# Reading a nanobody interface on a sensory transduction regulator

An aspartate on a β-strand, with a second aspartate and a glutamate just before it in the chain, gives this site a distinctly acidic corner. The target is a sensory transduction regulator from Streptosporangiaceae, and the binder is a nanobody (VHH).

Target sequence: MTPSPPVVRPDRQLVEEILNELELGYTVDSEGDLAIATPQLTVYFLFGQEGALFTVRTFYERKFSVADKPKLLTALNEWNVDTVWPKVYAYTQDNGVVRVIGDSQLYCGAGVTREHLTTVIAHWTRSAIRFHRWLTDRLAYEIG

Starting nanobody: EVQLVESGGGLVQAGGSLRLSCVASGIDLAFNRIAWYRQPPGNERDWVATISPYGTKYADSVKGRFTVSRDNAKNTLYLQMNSLEPEDTATYYCWDRFFKIWGQGTLVTVSS

In silico complex, binder last:
Amino acid sequence: MTPSPPVVRPDRQLVEEILNELELGYTVDSEGDLAIATPQLTVYFLFGQEGALFTVRTFYERKFSVADKPKLLTALNEWNVDTVWPKVYAYTQDNGVVRVIGDSQLYCGAGVTREHLTTVIAHWTRSAIRFHRWLTDRLAYEIG
Amino acid sequence: EVQLVESGGGLVQAGGSLRLSCVASGIDLAFNRIAWYRQPPGNERDWVATISPYGTKYADSVKGRFTVSRDNAKNTLYLQMNSLEPEDTATYYCWDRFFKIWGQGTLVTVSS
């Protein structure tokens, strides 16, 4: 009888181990958050509901003006219609700068295997990069 | 629209207590990093407390007197302030470090 792989709710330590296995460079900031930072995007690994809701949240470093927001929102909607992950949206900071976020989420109330979580992290980090490239191309003729 | 709205400020005598609320809309507090700051009259904003999945942190000046808590069902962050001192007089703000959004603030005045 082969034992089943254990299931756990994701936590910081497990995700750190997975990022090391995937050879993805990361930091742990002063507030304890795991992040992969590049000049174009920063990916956070977040653990809601005591690990029952695992989130990969990407902050895209490109800044937009309020004047560009309608064209940006049209592009974001096109992505969300055609693509499951990440869910992308814009927000306006208090200083008037418009930024884009992408979220990919997994409900882990019953737990997940390490292997499942590894596959999800690899897929979603690639998806975060794919969206950056897609948006860059999509807006190349519209924002100048 | 992402908004943070503080309430619960007022005038209180030294030694008294107040409970401040920060109601969030457009974001889920469970996934965000929200902190309390305060701005004493004529001074800069100072960090007070942060709550995260990894624990709660407090500025040294408020440890043992202030407690942060969260009600996810109401999407509300609380600051329980006990043993208030005149030096605690300030406008209190909540701030989301991810979205970089401030609330509008609630004034706390502690009279001697």

All structures and binding effects here are a model's educated guesses, and none is measured. Numbering runs sequentially along each chain, with no antibody scheme. Residues belong to the nanobody unless marked as the target's.

That aspartate is target Asp33. At the start, it pairs with Arg33 in CDR1 and Arg97 in CDR3. Phe98 and Phe99 lie against aromatic and aliphatic side chains on the target's strands, and the end of CDR3 meets target Gln93. Each mutant is built on, and compared with, the best design so far, called the parent.

## 1. F31T and N32S

When F31T and N32S are introduced into the parent, predicted binding improves. In CDR1, Phe31 rests against target Gly48 and Leu53, whereas the smaller Thr31 touches target Leu46 and keeps the backbone hydrogen bond to target Arg57. Asn32 also bonds to that arginine, but Ser32 has no lasting partner.

The contacts offer no obvious reason for the gain, and neither mutation can take sole credit. Both carry forward.

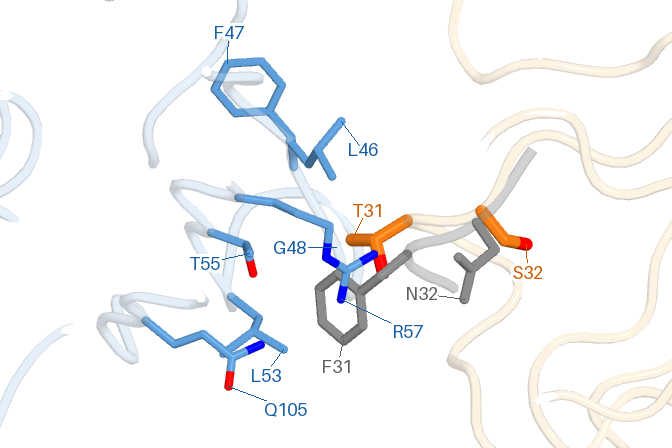
F31T and N32S near target Leu46, Leu53 and Arg57, with old side chains gray, new ones orange and target residues blue. Only one of the repeated predictions is pictured each time, with dashes for its possible hydrogen bonds; the text follows the consensus of the predictions, so the two can differ.

## 2. R97S and F98Y

R97S with F98Y versus the parent: a large predicted advantage to the parent. Arg97 forms salt bridges with target Asp29, Glu31 and Asp33, while Phe98 sits against target Tyr44, Leu46 and Phe59. The mutant cannot be placed reliably on the target. Losing the charge that faces the acidic corner is a plausible cause, though the added hydroxyl at 98 may contribute.

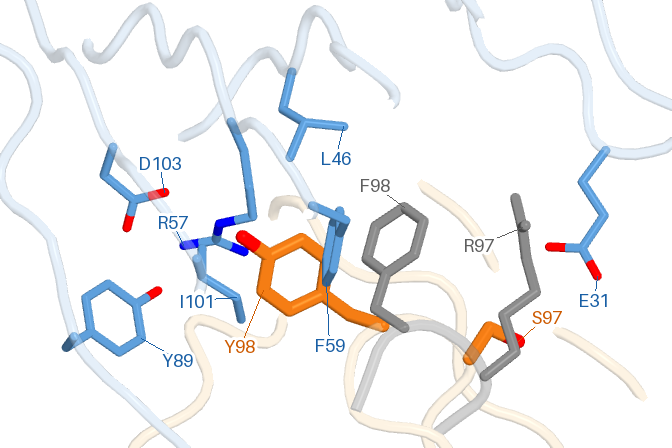
R97S and F98Y laid onto the parent's pose, near target Glu31, Leu46 and Phe59.

## 3. F99L

Following F99L, the modelled complex shows essentially unchanged binding. This CDR3 ring contacts target Tyr91 and Ile101. Leucine keeps only the tyrosine contact but adds a backbone hydrogen bond to target Gln93, and Arg97 loses its salt bridge to target Glu31. An aromatic ring seems unnecessary here, but with no gain the parent stays.

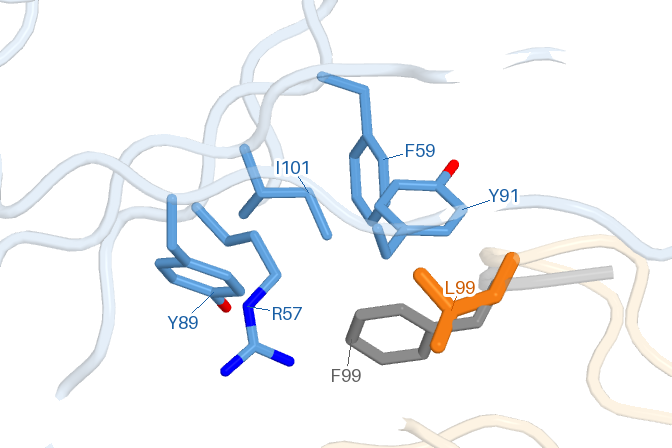
F99L beside target Tyr89, Tyr91 and Ile101.

## 4. R33K

R33K is likely a major setback. Arg33 lies against target Asp33 and forms a salt bridge with it, and the lysine mutant has no dependable binding pose. Since the charge is preserved, geometry probably matters: arginine reaches farther, and its flat guanidinium group can engage a carboxylate in ways that a lysine amine cannot.

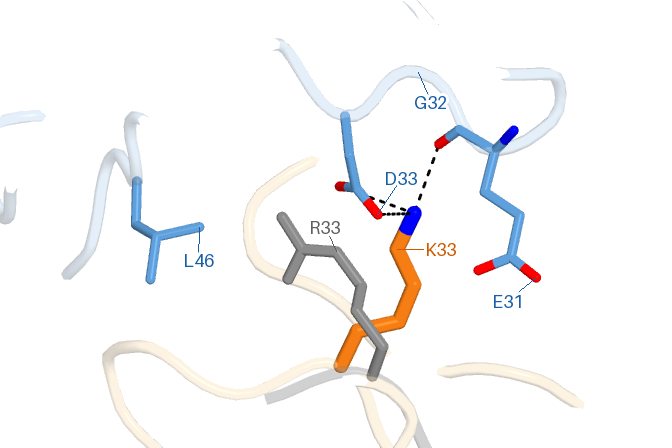
R33K next to target Glu31, Gly32 and Asp33.

## 5. R97G

When R97G goes into the parent, predicted binding declines sharply. Glycine removes the side chain that bridges to target Asp29, Glu31 and Asp33, and the nanobody's placement becomes uncertain. This single mutation shows that position 97 matters by itself, presumably through its charge, although glycine may also loosen CDR3.

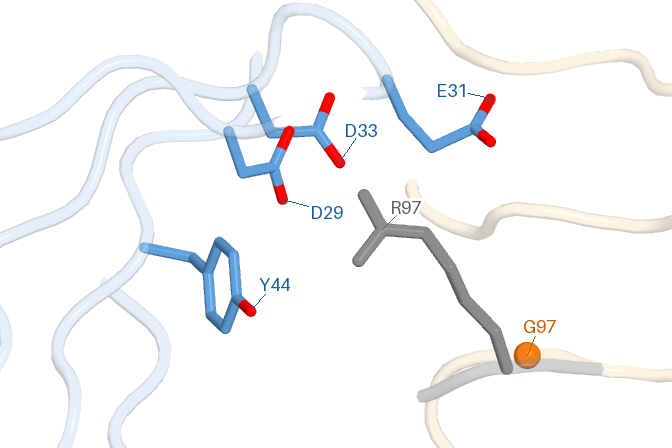
R97G facing target Asp29, Glu31, Asp33 and Tyr44.

## 6. T31E and I101H

T31E with I101H versus the parent: a predicted tie. Glu31 gives up the contact with target Leu46, keeps the backbone bond to target Arg57, and adds a salt bridge to that arginine and a hydrogen bond to target Thr55. In CDR3, Ile101 touches target Gln93 and Asp94, while His101 contacts only the aspartate and hydrogen bonds to it.

The new polar bonds may only repay the cost of stripping water from these groups. Neither mutation is kept.

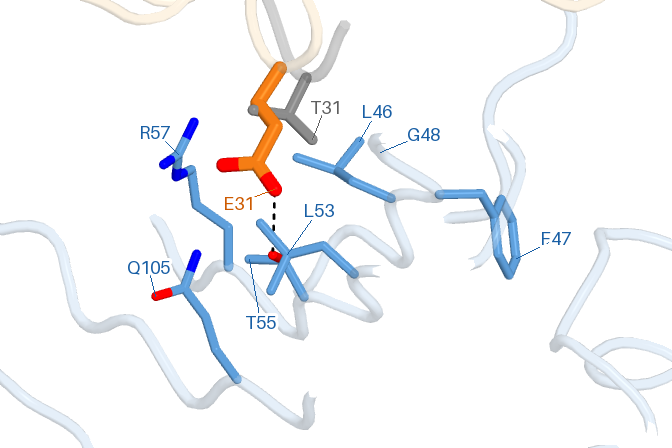
T31E near target Leu46, Thr55 and Arg57.

## 7. K100A

Following K100A, computed binding holds steady. Lys100 in CDR3 leans on target Gln93 without forming a salt bridge, and alanine touches the same residue. The lysine's length and charge apparently add little, and the parent is retained.

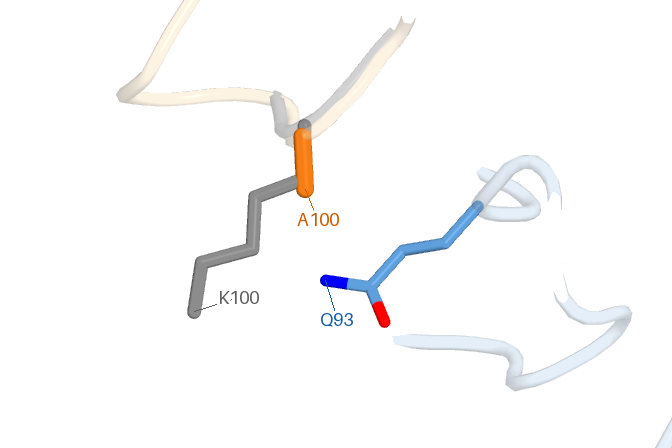
K100A beside target Gln93.

## 8. K57R, F99L and K100R

The combination of K57R, F99L and K100R is likely an improvement. In CDR2, Lys57 hydrogen bonds to the backbone of target Ser30, while the nanobody's new Arg57 forms a salt bridge with target Glu31. Leu99 keeps the phenylalanine's contacts with target Tyr91 and Ile101 and adds backbone bonds to target Tyr91 and Gln93.

Where Lys100 merely touches target Gln93, Arg100 makes a backbone bond to it, lies along target Phe59 and pairs with target Glu61, despite the nearby positive charge of target Arg99. Elsewhere, Thr50 gains a hydrogen bond to target Glu31 as Arg97 loses its bridge there, and Thr31 loses its backbone bond.

F99L alone is a tie, which suggests that one or both arginines are involved, perhaps in concert with the leucine. All three carry forward.

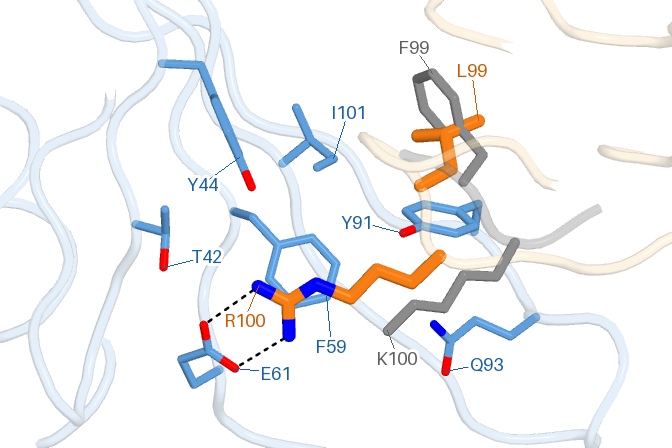
F99L and K100R among target Phe59, Glu61, Tyr91 and Gln93.

## 9. T31I

When T31I is introduced, predicted binding falls steeply. Thr31 only grazes target Leu46 and Arg57 in this parent, and isoleucine presses against both. Farther away, Phe98 shifts from target Asp33 toward target Phe59, and hydrogen bonds disappear between Thr50 and target Glu31 and between Leu99 and target Gln93. The added nonpolar bulk may nudge the nanobody out of position, so closer local packing need not help overall.

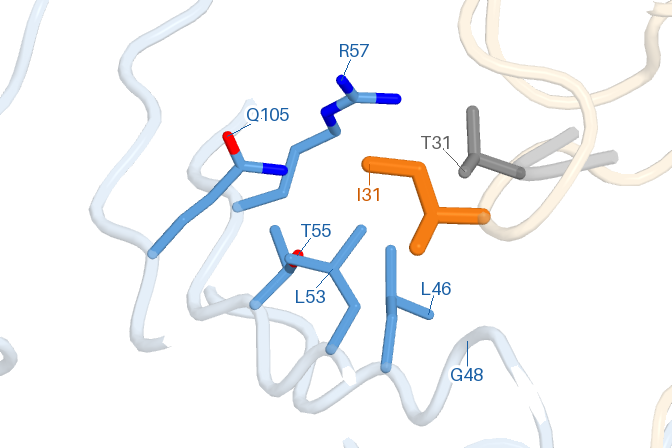
T31I near target Leu46, Thr55 and Arg57.

## 10. R97H and F98D

R97H with F98D versus the parent: the prediction favors the parent by a wide margin. Arg97 pairs with target Asp29 and Asp33, and Phe98 covers target Asp33, Tyr44 and Leu46. No convincing pose emerges for the mutant. Histidine is shorter and mostly neutral, while aspartate brings a negative charge to an already acidic area, so either could be responsible.

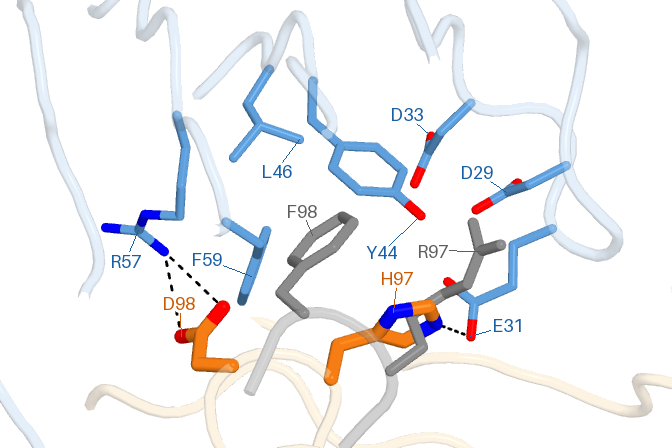
R97H and F98D overlaid on the parent's pose, with target Asp29, Asp33, Tyr44 and Leu46.

## 11. P53R

Following P53R, the modelled complex shows severely impaired binding. Pro53 in CDR2 hardly reaches target Phe47, whereas arginine lies against it and hydrogen bonds to its backbone. These added contacts do not explain the loss. One possibility is that proline's rigid ring holds CDR2 in a useful shape.

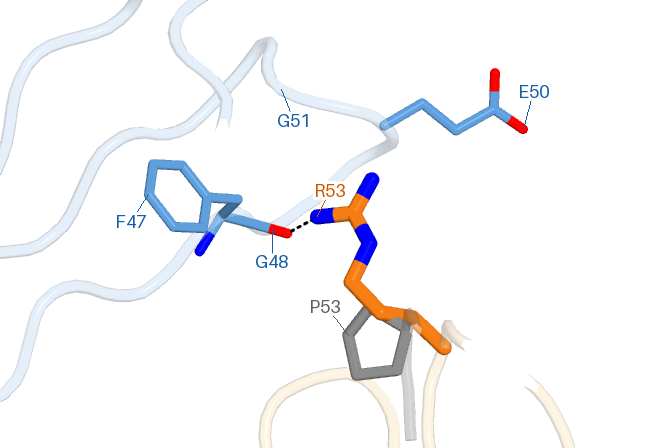
P53R beside target Phe47, Gly48 and Glu50.

## 12. T50Y and F98V

T50Y with F98V is likely a setback. In CDR2, Tyr50 still touches target Glu31 but lacks the threonine's hydrogen bond. Val98 keeps target Tyr44 and picks up target Arg57, but loses target Asp33 and Leu46. CDR1 gains some packing, while Leu99 loses its backbone bond to target Gln93. Valine may be too small to replace the ring, though its effect cannot be separated from the tyrosine's.

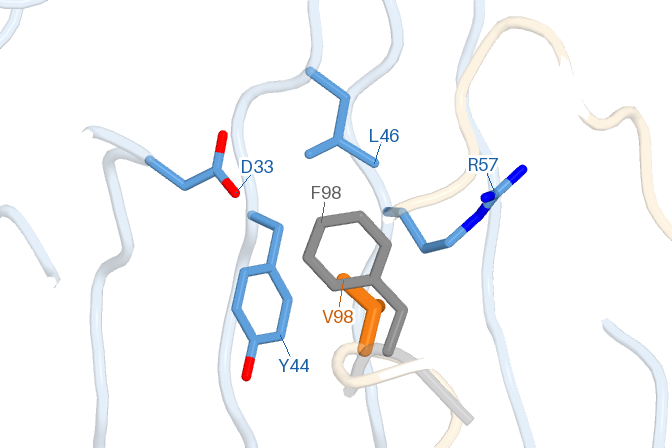
F98V among target Asp33, Tyr44, Leu46 and Arg57.

## 13. R33G, P53L and R97Y

When R33G, P53L and R97Y are introduced together, expected binding drops drastically. Both arginines that pair with target Asp33 are gone, along with the proline near target Phe47, and the model finds no trustworthy arrangement. Single mutations at each of these positions are already costly, so the blame may well be shared.

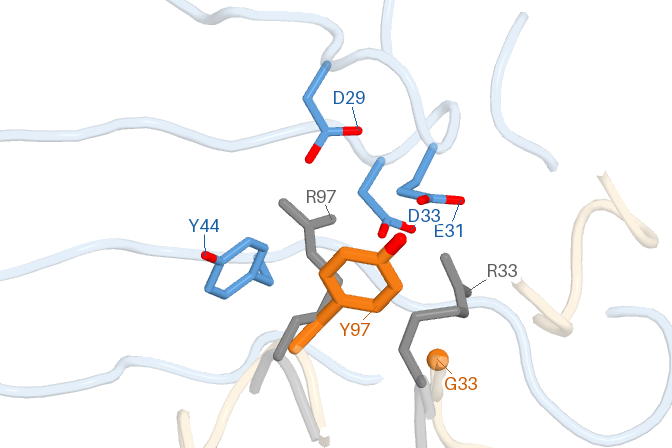
R33G and R97Y placed on the parent's pose, near target Asp29, Glu31 and Asp33.

## 14. T50S and R100L

T50S with R100L versus the parent: a strong computed advantage to the parent. Ser50 preserves the hydrogen bond to target Glu31 but loses the packing. Leu100 only touches target Gln93, giving up the backbone bond to it, the contact with target Phe59 and the salt bridge to target Glu61. Leu99 also loses its backbone bond to target Tyr91. The contacts point toward R100L as the larger problem, but no mutant isolates it.

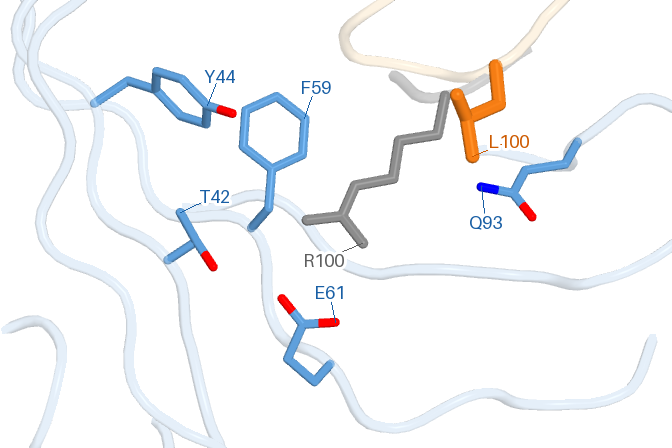
R100L near target Phe59, Glu61 and Gln93.

## 15. T31I and R57K

Following T31I and R57K, predicted binding is much weaker. Ile31 turns the threonine's light touch into packing against target Leu46, Thr55 and Arg57. The nanobody's Lys57 returns to the backbone of target Ser30, abandoning the salt bridge with target Glu31. As with T31I alone, Phe98 shifts and hydrogen bonds from Thr50 and Leu99 are lost. The isoleucine could account for the whole drop, so this says little about R57K.

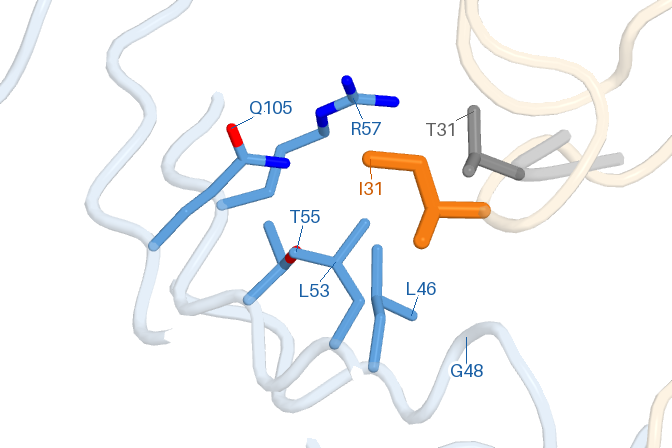
T31I alongside target Leu46, Leu53, Thr55 and Arg57.

## 16. R33L and F98N

R33L with F98N is likely a serious setback. Leucine cannot reproduce the salt bridge from Arg33 to target Asp33, and asparagine is a small, polar substitute for a ring resting on target Tyr44 and Leu46. The mutant's pose is too uncertain to read, so both explanations are inferred from the parent.

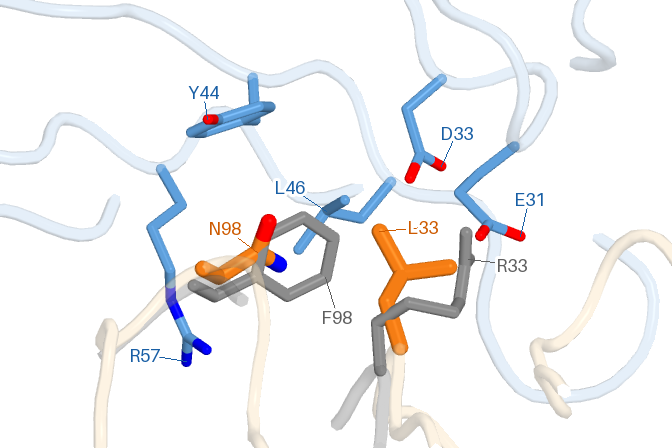
R33L and F98N superimposed on the parent's pose, with target Asp33, Tyr44 and Leu46.

## 17. R97K

When R97K is introduced into the parent, predicted binding improves. Arg97 bridges to target Asp29 and Asp33 and only rests against target Glu31. Lys97 forms salt bridges with all of them and also touches target Tyr44. Thr31 now hydrogen bonds to target Arg57, including the restored backbone bond, while the nanobody's Thr50 and Arg57 lose their bonds to target Glu31.

The compact amine may fit among the carboxylates better than a guanidinium does. The same swap is very costly at position 33, so whether a substitution is conservative depends on its surroundings. R97K carries forward.

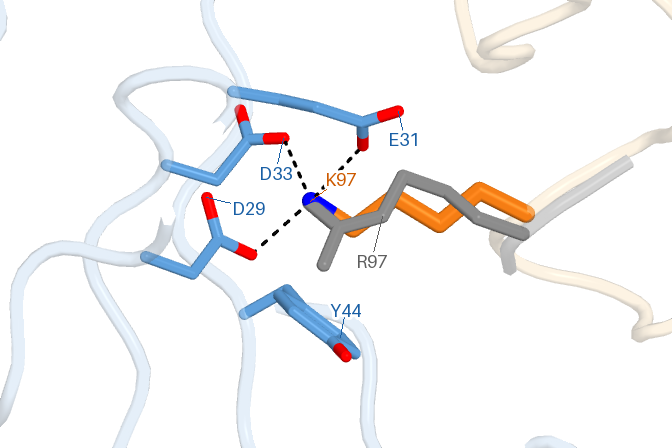
R97K among target Asp29, Glu31, Asp33 and Tyr44.

## 18. R57K and K97T

R57K with K97T versus the parent: the parent is predicted to be far ahead. The nanobody's Arg57 now only skims target Ser30 and Glu31, whereas Lys97 engages the whole acidic corner. The mutant has no reliable placement. The short, neutral threonine is the likelier cause, in line with R97G, though R57K is not tested separately.

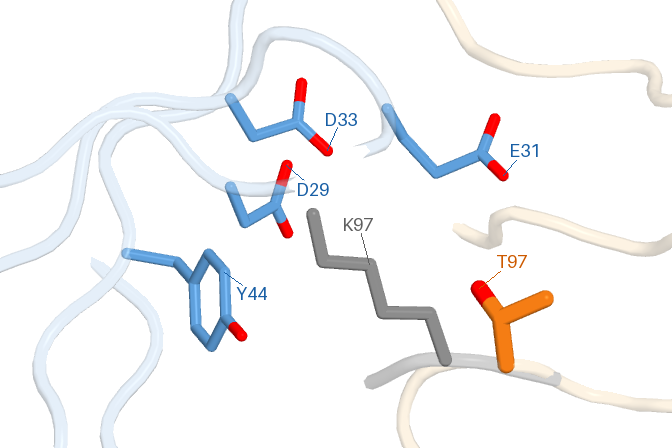
K97T facing target Asp29, Glu31, Asp33 and Tyr44.

## The resulting design and what this target wants

The best design is mutant 17, predicted to bind far better than the starting nanobody. It carries F31T, N32S, K57R, R97K, F99L and K100R, and its interface is modelled with confidence.

Final sequence: EVQLVESGGGLVQAGGSLRLSCVASGIDLATSRIAWYRQPPGNERDWVATISPYGTRYADSVKGRFTVSRDNAKNTLYLQMNSLEPEDTATYYCWDKFLRIWGQGTLVTVSS

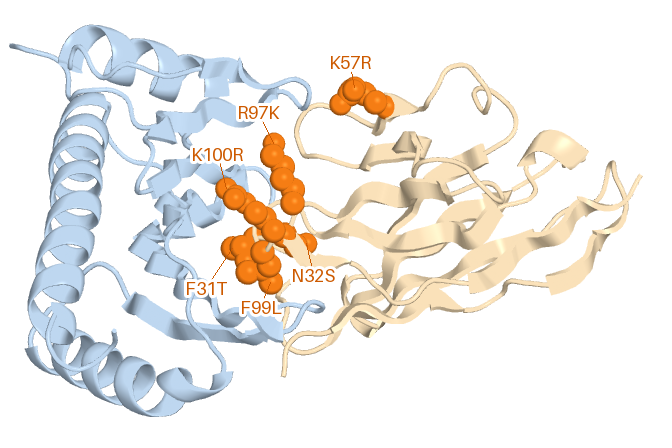
The whole final complex, with the target pale blue, the nanobody pale orange and side chains that differ from the start as orange spheres.

Above all, the predictions favor positive charge facing target Asp29, Glu31 and Asp33. Position 33 prefers arginine, even over lysine, while position 97 does best with lysine and accepts arginine. Beside them, they favor keeping Phe98 on target Tyr44 and Leu46, although it is only ever replaced alongside other mutations.

Along the rest of CDR3, position 99 accepts leucine or phenylalanine against target Tyr91. The favored combination pairs Leu99 with Arg100, giving backbone bonds to target Tyr91 and Gln93 and a salt bridge to target Glu61. Tyr54 and the framework residues Glu1, Val2 and Trp102 also contact the target, but their importance is untested.

The predictions argue against neutral residues at 33 or 97, isoleucine at 31 and arginine at 53. At those last two positions they favor a small, polar threonine and the original proline, even though the larger replacements touch more of the target.